# Reshaping an antibody interface with MoaD

The target is the molybdenum cofactor biosynthesis protein MoaD from Methanotrichaceae: MIIRLKAFARFRDLLGGEMVVELPEGSTVFELLKRLASRSTDLSDQIFDASGKVKDDVNVMVKGRHFESLEGSETVLTDGDEVALFPVVVGG

The starting binder is an antibody Fv: VH: EVQLVESGGGLVQPGGSLRLSCAASGFSISDYGIHWVRQAPGKGLEWVAYIIEEYEFSYYADSVKGRFTISADTSKNTAYLQMNSLRAEDTAVYYCARALHYDGKFGLYMDYWGQGTLVTVSS VL: DIQMTQSPSSLSASVGDRVTITCRASQSISNFLAWYQQKPGKAPKLLIYSASRLQSGVPSRFSGSRSGTDFTLTISSLQPEDFATYYCQQSASFEGTFGQGTKVEIK

This is the structural model for those sequences.
Amino acid sequence: MIIRLKAFARFRDLLGGEMVVELPEGSTVFELLKRLASRSTDLSDQIFDASGKVKDDVNVMVKGRHFESLEGSETVLTDGDEVALFPVVVGG
Amino acid sequence: EVQLVESGGGLVQPGGSLRLSCAASGFSISDYGIHWVRQAPGKGLEWVAYIIEEYEFSYYADSVKGRFTISADTSKNTAYLQMNSLRAEDTAVYYCARALHYDGKFGLYMDYWGQGTLVTVSS
Amino acid sequence: DIQMTQSPSSLSASVGDRVTITCRASQSISNFLAWYQQKPGKAPKLLIYSASRLQSGVPSRFSGSRSGTDFTLTISSLQPEDFATYYCQQSASFEGTFGQGTKVEIK
Repeated sequence: MIIRLKAFARFRDLLGGEMVVELPEGSTVFELLKRLASRSTDLSDQIFDASGKVKDDVNVMVKGRHFESLEGSETVLTDGDEVALFPVVVGG
Repeated sequence: EVQLVESGGGLVQPGGSLRLSCAASGFSISDYGIHWVRQAPGKGLEWVAYIIEEYEFSYYADSVKGRFTISADTSKNTAYLQMNSLRAEDTAVYYCARALHYDGKFGLYMDYWGQGTLVTVSS
Repeated sequence: DIQMTQSPSSLSASVGDRVTITCRASQSISNFLAWYQQKPGKAPKLLIYSASRLQSGVPSRFSGSRSGTDFTLTISSLQPEDFATYYCQQSASFEGTFGQGTKVEIK
């Protein structure tokens, strides 16, 4: 299946603005993030903490919805889904 | 102190245009997202648009998509809402608001609001 | 689309009363919910964010809670300055959706 990824801020710098990611059918947000992290140690360190959990300042929008309002990192993706990846917005 | 001040509202005919300004003080708009929210007379709140200038990110309500453009000028610490092809249903008080973030987590909550500026679209 | 159904539309209460306002989301929104207070002719003011977190400077008589997709704003002892309209807002999506509002009036 094909995922349309948009990356912002520091993730844009490491991945480029937009890309297509091919994943096995039934893949989750976690599996998407692992695929991205495999591209470099810098990406891995920005996405995952030392325990292998997704960092709290990593934000994923699936079809315009925040993944924590769905099933979090276990959210199942479908073919053609648009996914936005960005860090926390600075402030507050 | 954190403040937002809207300006640029007024009376305009259907099909016309207006540009709203949201002047911020007490914080840098390069560090925060900015919302526009509107309220028709006697009605509830309706979200309109959102910008994070540093991320080159903006998003619009379906009701305004293609007609409204949100932008920001960090050198003037000001956000803008360009409103084109105005319709009667766009009549409202328009507020700008600062996005709240907490503990490094995502949130589109609005912690500080301006006083609002009235836009009236009438023949 | 995530719809927010707020109830009641209005209520009358006396100073000192416990007031409860509810919001129901049409879909799961986790804890991505805020409560705002709006007085006539004024901008809204944030009271509660993340369903239950009290914004700085908001009196402790205000509290928020969540049960599934049902969210509650409680004012434990209503004060004269609390007569206003209250809105909930989901922020689980870029298009934040507001409830229709609850007007709290003096009895």

The site spans MoaD's strand residues Phe8, Asn59, Met61 and Phe86, the stretch from Gly64 to Ser69, and the tail ending at Gly92. Numbering is sequential along each chain. Antibody positions are marked heavy or light, and their contact partners all belong to MoaD.

All structures and effects on binding here are computed, not measured. Each variant is compared with the parent sequence, the best design up to that point.

## Heavy Phe106Asp + light Gln27Trp

Can a carboxylate stand in for a central ring? Heavy Phe106, in CDR-H3, lies against Asn59, Met61, His66 and Phe86, while light Gln27 hydrogen-bonds to Arg65.

The predicted loss is large, and the antibody finds no reliable placement. Burying a charge on a greasy surface is probably costly, though the tryptophan may share the blame.

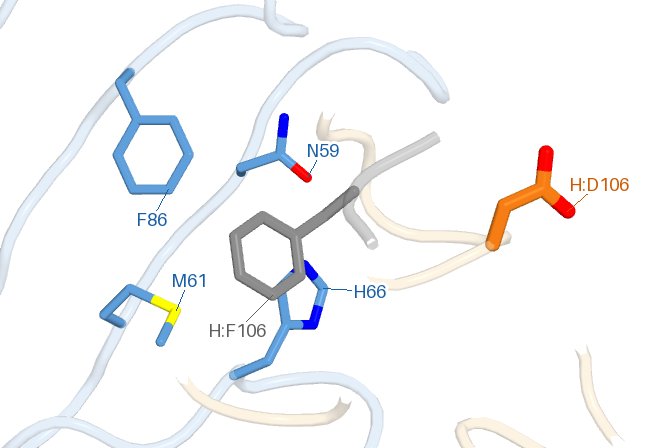
Heavy Phe106Asp overlaid on the parent's pose near Asn59, Met61, His66 and Phe86, with old side chain gray, new orange and target blue. Dashes in these pictures mark polar contacts in a single prediction; the text goes by what most predictions agree on, which may be fewer bonds.

## Heavy Gly107Pro

What does proline do at heavy Gly107, which has no lasting contact with MoaD?

It is predicted to be helpful and joins the parent sequence. Proline makes no steady contact either, but heavy Gly104 gains a backbone hydrogen bond to Asn59, and heavy Phe57 reaches Phe86. A few other contacts lapse. Proline may stiffen CDR-H3 in a useful shape.

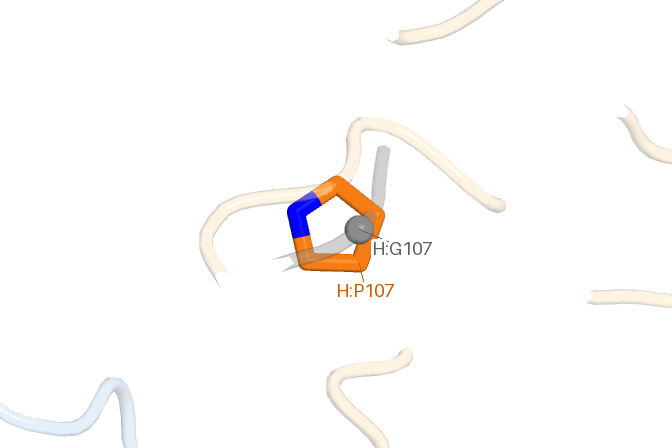
Heavy Gly107Pro, with no target residue close enough to draw.

## Heavy Gly104Lys + heavy Met110Phe

Is there room for more bulk in CDR-H3? Heavy Gly104 bonds to Asn59 through its backbone, and heavy Met110 has no steady partner.

This pair is predicted to be harmful. The lysine only grazes Asp56, Asp57, Asn59 and Val88, the phenylalanine stays off the target, and heavy Tyr55 and Phe57 leave Phe86. Either replacement might have nudged the loops.

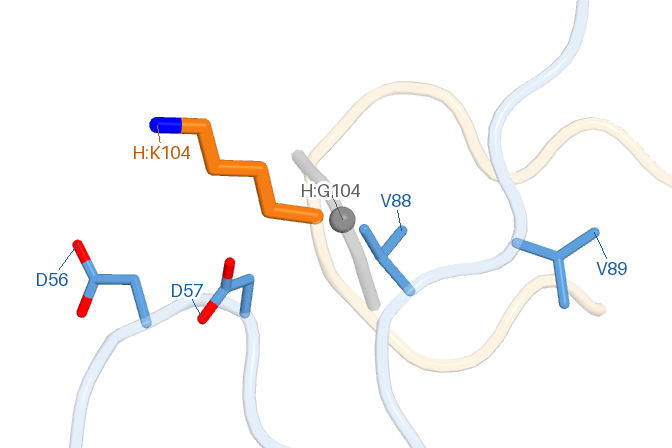
Heavy Gly104Lys beside Asp56, Asp57, Val88 and Val89.

## Light Ser28Asn + light Phe94Glu

How do polar replacements suit the light chain? Light Ser28 hydrogen-bonds with Arg65 and Ser69. Light Phe94, in CDR-L3, covers Met61, Gly64 and Phe86 and bonds backbone to backbone with Gly64.

A large predicted loss follows. The hydrogen bonds survive, but glutamate abandons Met61 and Phe86, suggesting that the missing nonpolar cover matters.

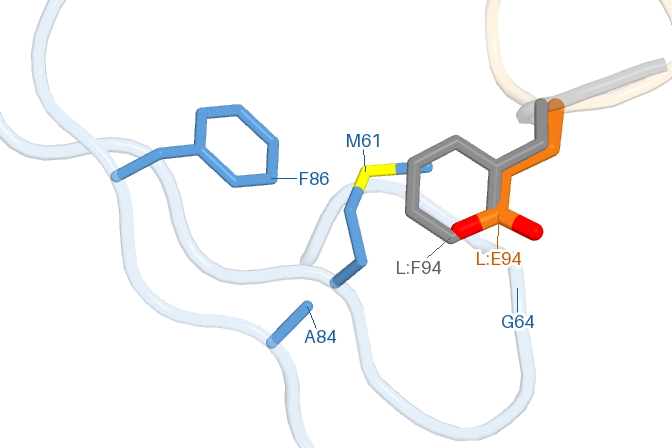
Light Phe94Glu among Met61, Gly64, Ala84 and Phe86.

## Heavy Ile52Trp + light Ile29Tyr

Can aromatics replace these isoleucines? Heavy Ile52 has no steady contact, and light Ile29 just brushes Ser69.

The variant is predicted to be very harmful, with no dependable binding arrangement. The isoleucines may support their loops in spaces too tight for rings.

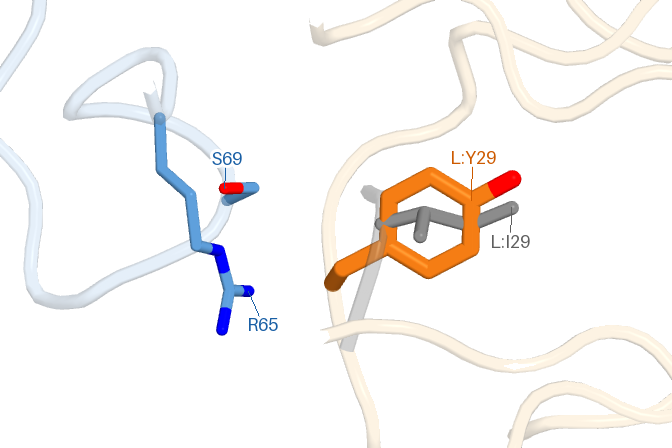
Light Ile29Tyr overlaid on the parent's pose near Arg65 and Ser69.

## Heavy Ile52Tyr + heavy Lys105Pro

What about tyrosine at heavy Ile52, together with another CDR-H3 proline? The isoleucine sits off the target, whereas heavy Lys105 forms a salt bridge with Glu68 and a hydrogen bond to Asp56's backbone.

The result is a large predicted loss. The pose moves, proline lands against Phe8 and Phe86, and heavy Tyr55 and Phe57 lose Phe86. The tyrosine makes no steady contact. Crowding and the lost charge pair are both plausible causes.

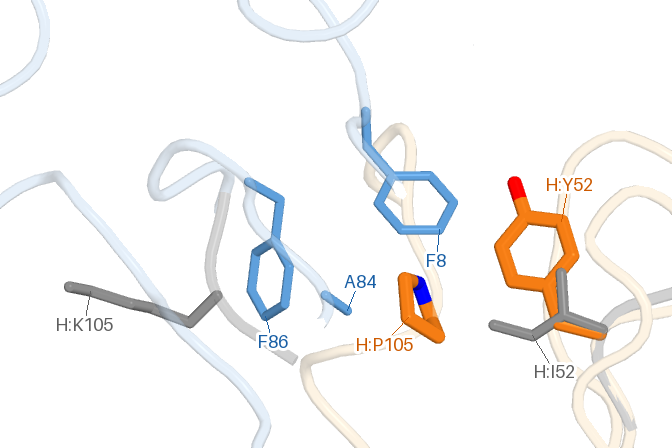
Heavy Lys105Pro + heavy Ile52Tyr near Phe8, Ala84 and Phe86, with the parent overlaid on the new pose.

## Heavy Gly104Lys + light Phe94Leu

How does the lysine fare alongside a smaller hydrophobe? Heavy Gly104 bonds to Asn59, and light Phe94 rests on Met61, Gly64 and Phe86.

Together they give a predicted loss. Lysine meets Asp57 and Val88 but lacks the Asn59 bond. Leucine keeps Met61 and Gly64 yet misses Phe86, perhaps for want of reach.

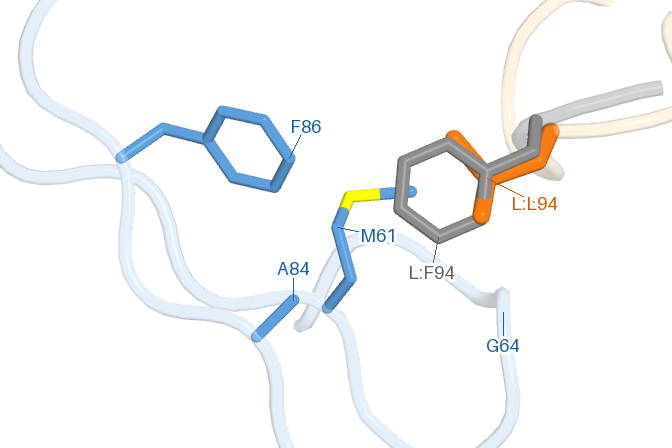
Light Phe94Leu beside Met61, Gly64, Ala84 and Phe86.

## Heavy Tyr55Ile + light Phe94Val

Can branched side chains replace rings? Heavy Tyr55, in CDR-H2, touches Ala9 and Phe86 and hydrogen-bonds to Val88's backbone. Light Phe94 spans Met61, Gly64 and Phe86.

The exchange is predicted to be strongly harmful. Isoleucine contacts Ala9, Phe86 and Pro87 but has no hydroxyl for bonding, and valine falls short of Phe86. CDR-H3 also loses its hydrogen bonds to Asn59. Greasiness alone seems insufficient.

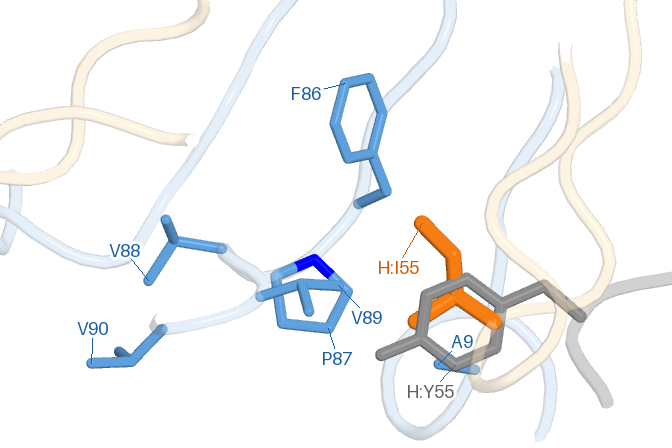
Heavy Tyr55Ile near Ala9, Phe86 and Pro87 through Val90.

## Heavy Gly104Lys + light Gly96Met

What happens when both glycines grow? Heavy Gly104 holds Asn59 by its backbone, while light Gly96, in CDR-L3, has no regular partner.

This is a predicted gain, and both replacements carry forward. Lysine now keeps the Asn59 bond while lying against Asp57, and light Phe94 adds Ala84. Methionine makes no steady contact but may brace the loops. Since the same lysine appeared in losing variants, its value seems to depend on its company.

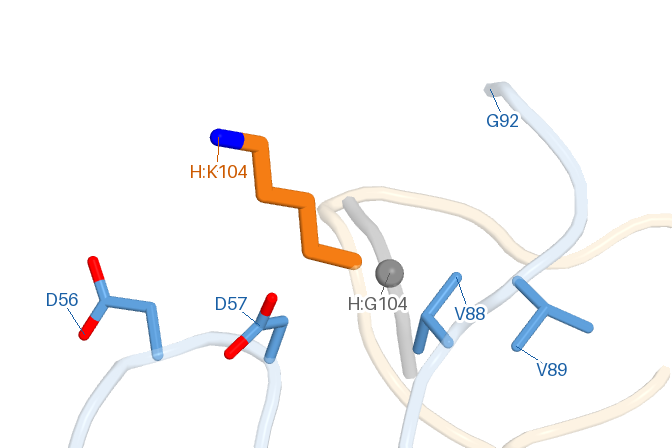
Heavy Gly104Lys with Asp56, Asp57, Val88, Val89 and Gly92.

## Light Ile29Gly + light Phe32Met

Can CDR-L1 be slimmed down? Light Ile29 skims Ser69, and light Phe32 leans on His66 and Glu68.

The predicted loss is large. Both positions keep their partners and light Phe94 lets go of Ala84, which hardly explains the drop. Glycine may loosen the loop.

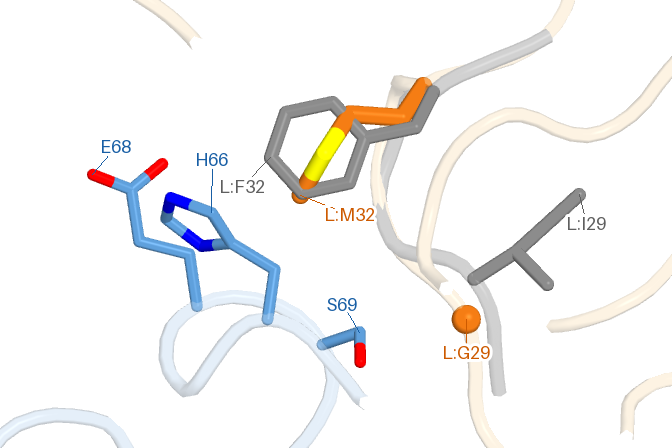
Light Phe32Met + light Ile29Gly facing His66, Glu68 and Ser69.

## Heavy Tyr55Lys + heavy Phe57Thr

Does CDR-H2 need its rings? Heavy Tyr55 touches Ala9, Phe86 and Val89 and hydrogen-bonds with Arg12 and Pro87. Heavy Phe57 contacts Phe8 and Phe86.

Removing them is predicted to be very harmful. Lysine finds no steady partner and threonine retains only Phe8, likely leaving the hydrophobic face poorly covered.

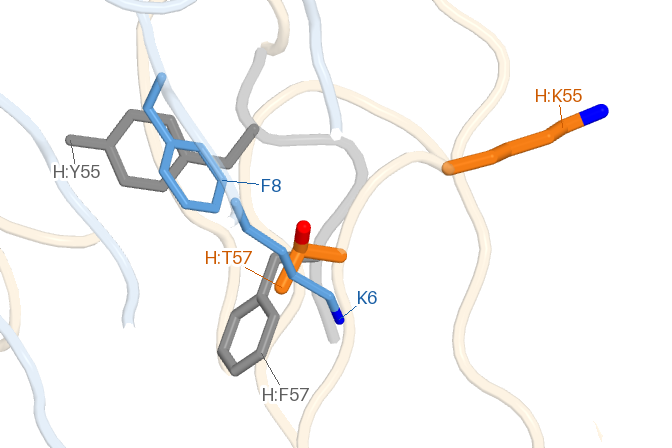
Heavy Tyr55Lys + heavy Phe57Thr near Lys6 and Phe8, with the parent overlaid on the new pose.

## Heavy Leu100Phe + heavy Leu108Ser

What if one CDR-H3 leucine grows and another shrinks? Heavy Leu100 grazes Gly91, and heavy Leu108 has no stable contact.

The pair is predicted to be helpful and enters the parent sequence. Phenylalanine settles against Gly92, serine stays off the target, and heavy Pro107 reaches His66. A flat ring may suit the tail's exposed backbone, though neither replacement is tested alone.

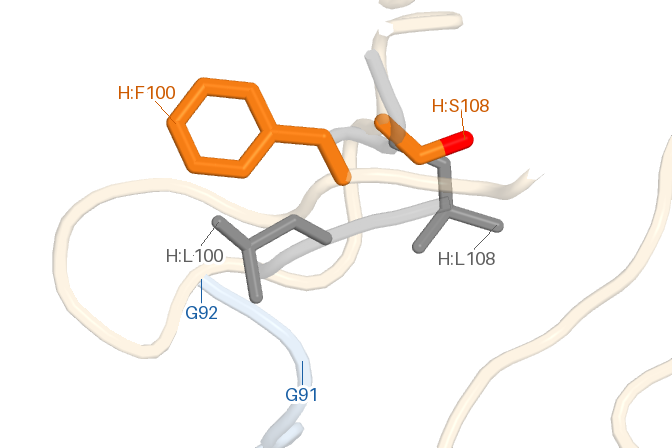
Heavy Leu100Phe + heavy Leu108Ser, with Gly91 and Gly92.

## Heavy Lys105Tyr + light Ser30Val

Can less polar residues serve here? Heavy Lys105 pairs with Glu68, and light Ser30 touches Ser69.

The variant brings a large predicted loss. Valine keeps Ser69, but tyrosine only brushes Asp56, Asn59 and Val89, and light Ser28 loses its Ser69 hydrogen bond. As with proline at heavy 105, the missing salt bridge is a suspect.

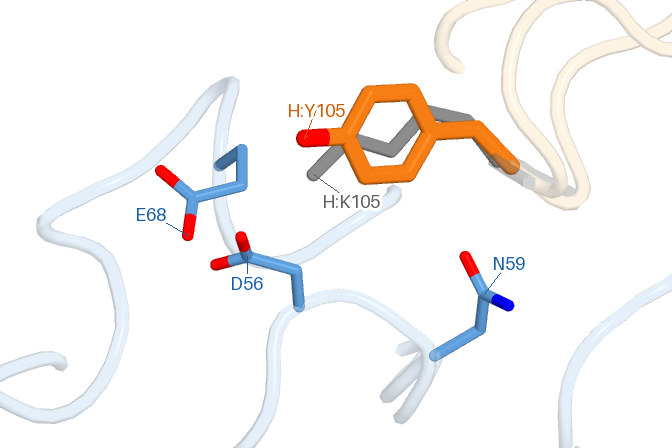
Heavy Lys105Tyr near Asp56, Asn59 and Glu68.

## Heavy Phe106Leu

Is leucine enough at the center? Heavy Phe106 now contacts Asn59, Met61, Phe86 and Val89, with a backbone hydrogen bond to Asn59.

On its own, this replacement is predicted to be harmful. Leucine preserves everything except Met61, which heavy Pro107 picks up while leaving His66. The broader ring probably fills this space better.

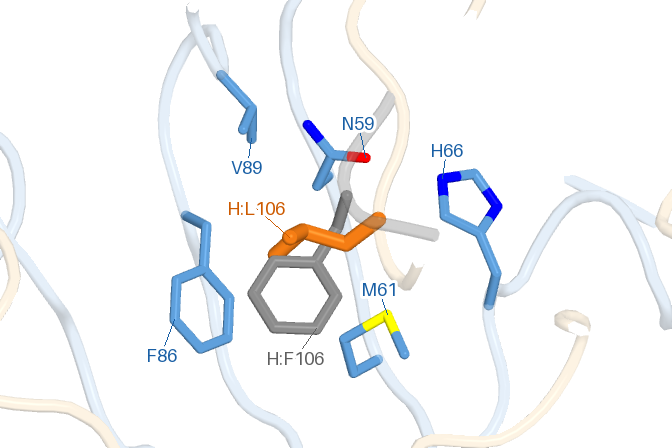
Heavy Phe106Leu among Asn59, Met61, His66, Phe86 and Val89.

## Heavy Asp31Ala + heavy Phe100Trp

How does the tail respond to new neighbors? Heavy Asp31, in CDR-H1, skims Val90 and Gly91, and heavy Phe100 rests on Gly92.

The change is predicted to be harmless but no help, so the parent sequence stays. Alanine grazes Gly91 and tryptophan has no steady contact, suggesting that the Gly92 contact is dispensable.

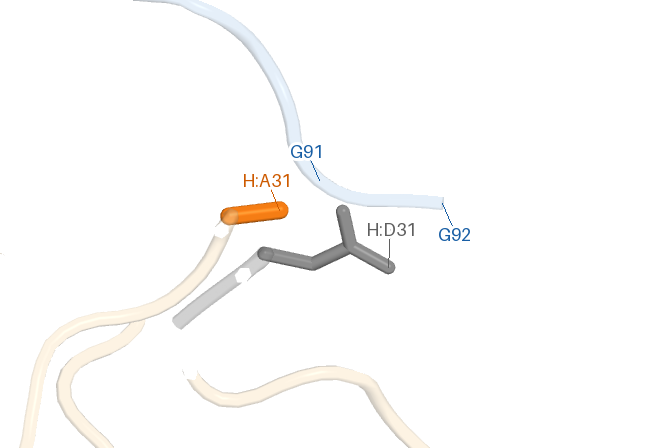
Heavy Asp31Ala near Gly91 and Gly92.

## Heavy Asp31Ser

Does the charge on heavy Asp31, at the fringe of Val90 and Gly91, matter?

There is no appreciable predicted change, and aspartate remains. Serine brushes the same residues, which offer no charged side chain to pair with.

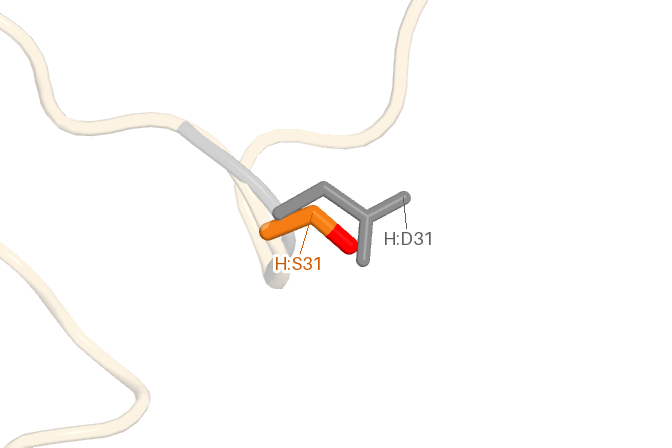
Heavy Asp31Ser, with no target residue within drawing range.

## Heavy Tyr32Ser + heavy Lys104Arg

What comes of trimming a ring and swapping positive charges? Heavy Tyr32 lies against Gly91. Heavy Lys104 touches Asp57 and Val88 and bonds to Asn59.

The pair is predicted to be neutral and is not kept. Serine only skims Gly91 and Gly92, while arginine reproduces lysine's contacts, probably because it is similarly long and charged.

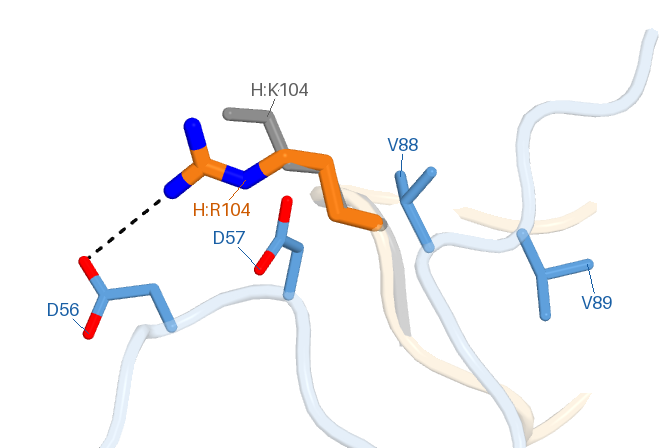
Heavy Lys104Arg beside Asp56, Asp57, Val88 and Val89.

## What MoaD wants from a binder

The best design carries heavy Leu100Phe + Gly104Lys + Gly107Pro + Leu108Ser and light Gly96Met. It shows a large predicted gain over the start, with a confidently modelled interface.

Its sequence is: VH: EVQLVESGGGLVQPGGSLRLSCAASGFSISDYGIHWVRQAPGKGLEWVAYIIEEYEFSYYADSVKGRFTISADTSKNTAYLQMNSLRAEDTAVYYCARAFHYDKKFPSYMDYWGQGTLVTVSS VL: DIQMTQSPSSLSASVGDRVTITCRASQSISNFLAWYQQKPGKAPKLLIYSASRLQSGVPSRFSGSRSGTDFTLTISSLQPEDFATYYCQQSASFEMTFGQGTKVEIK

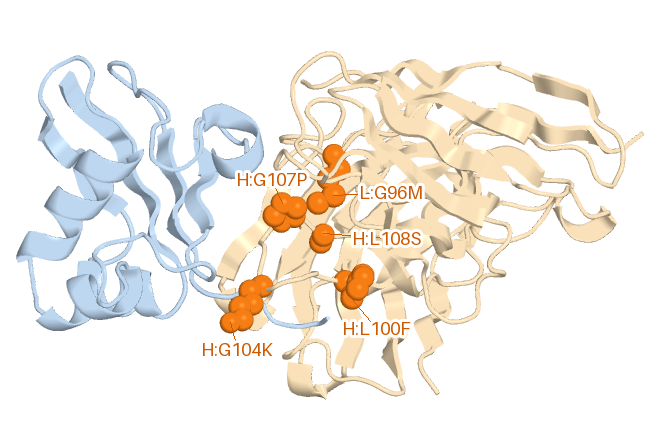
The final complex, with MoaD pale blue, the antibody pale orange and the replaced side chains as orange spheres.

The predictions favor aromatic cover over MoaD's Phe8, Met61 and Phe86, supplied by heavy Tyr55, Phe57 and Phe106 and light Phe94. The evidence is cleanest for heavy Phe106, since the others change only in pairs.

Around that core, they favor heavy Lys105 opposite Glu68, lysine or arginine at heavy 104 beside Asp57, and backbone hydrogen bonds to Asn59 and Gly64. Proline at heavy 107 appears to help by shaping the loop. Heavy 31, 32 and 100, facing the tail, look more tolerant.

The changes to avoid, on these predictions, are smaller or charged replacements for the core rings, bulky aromatics at heavy 52, and combinations that disturb light Ile29 and its CDR-L1 neighbors.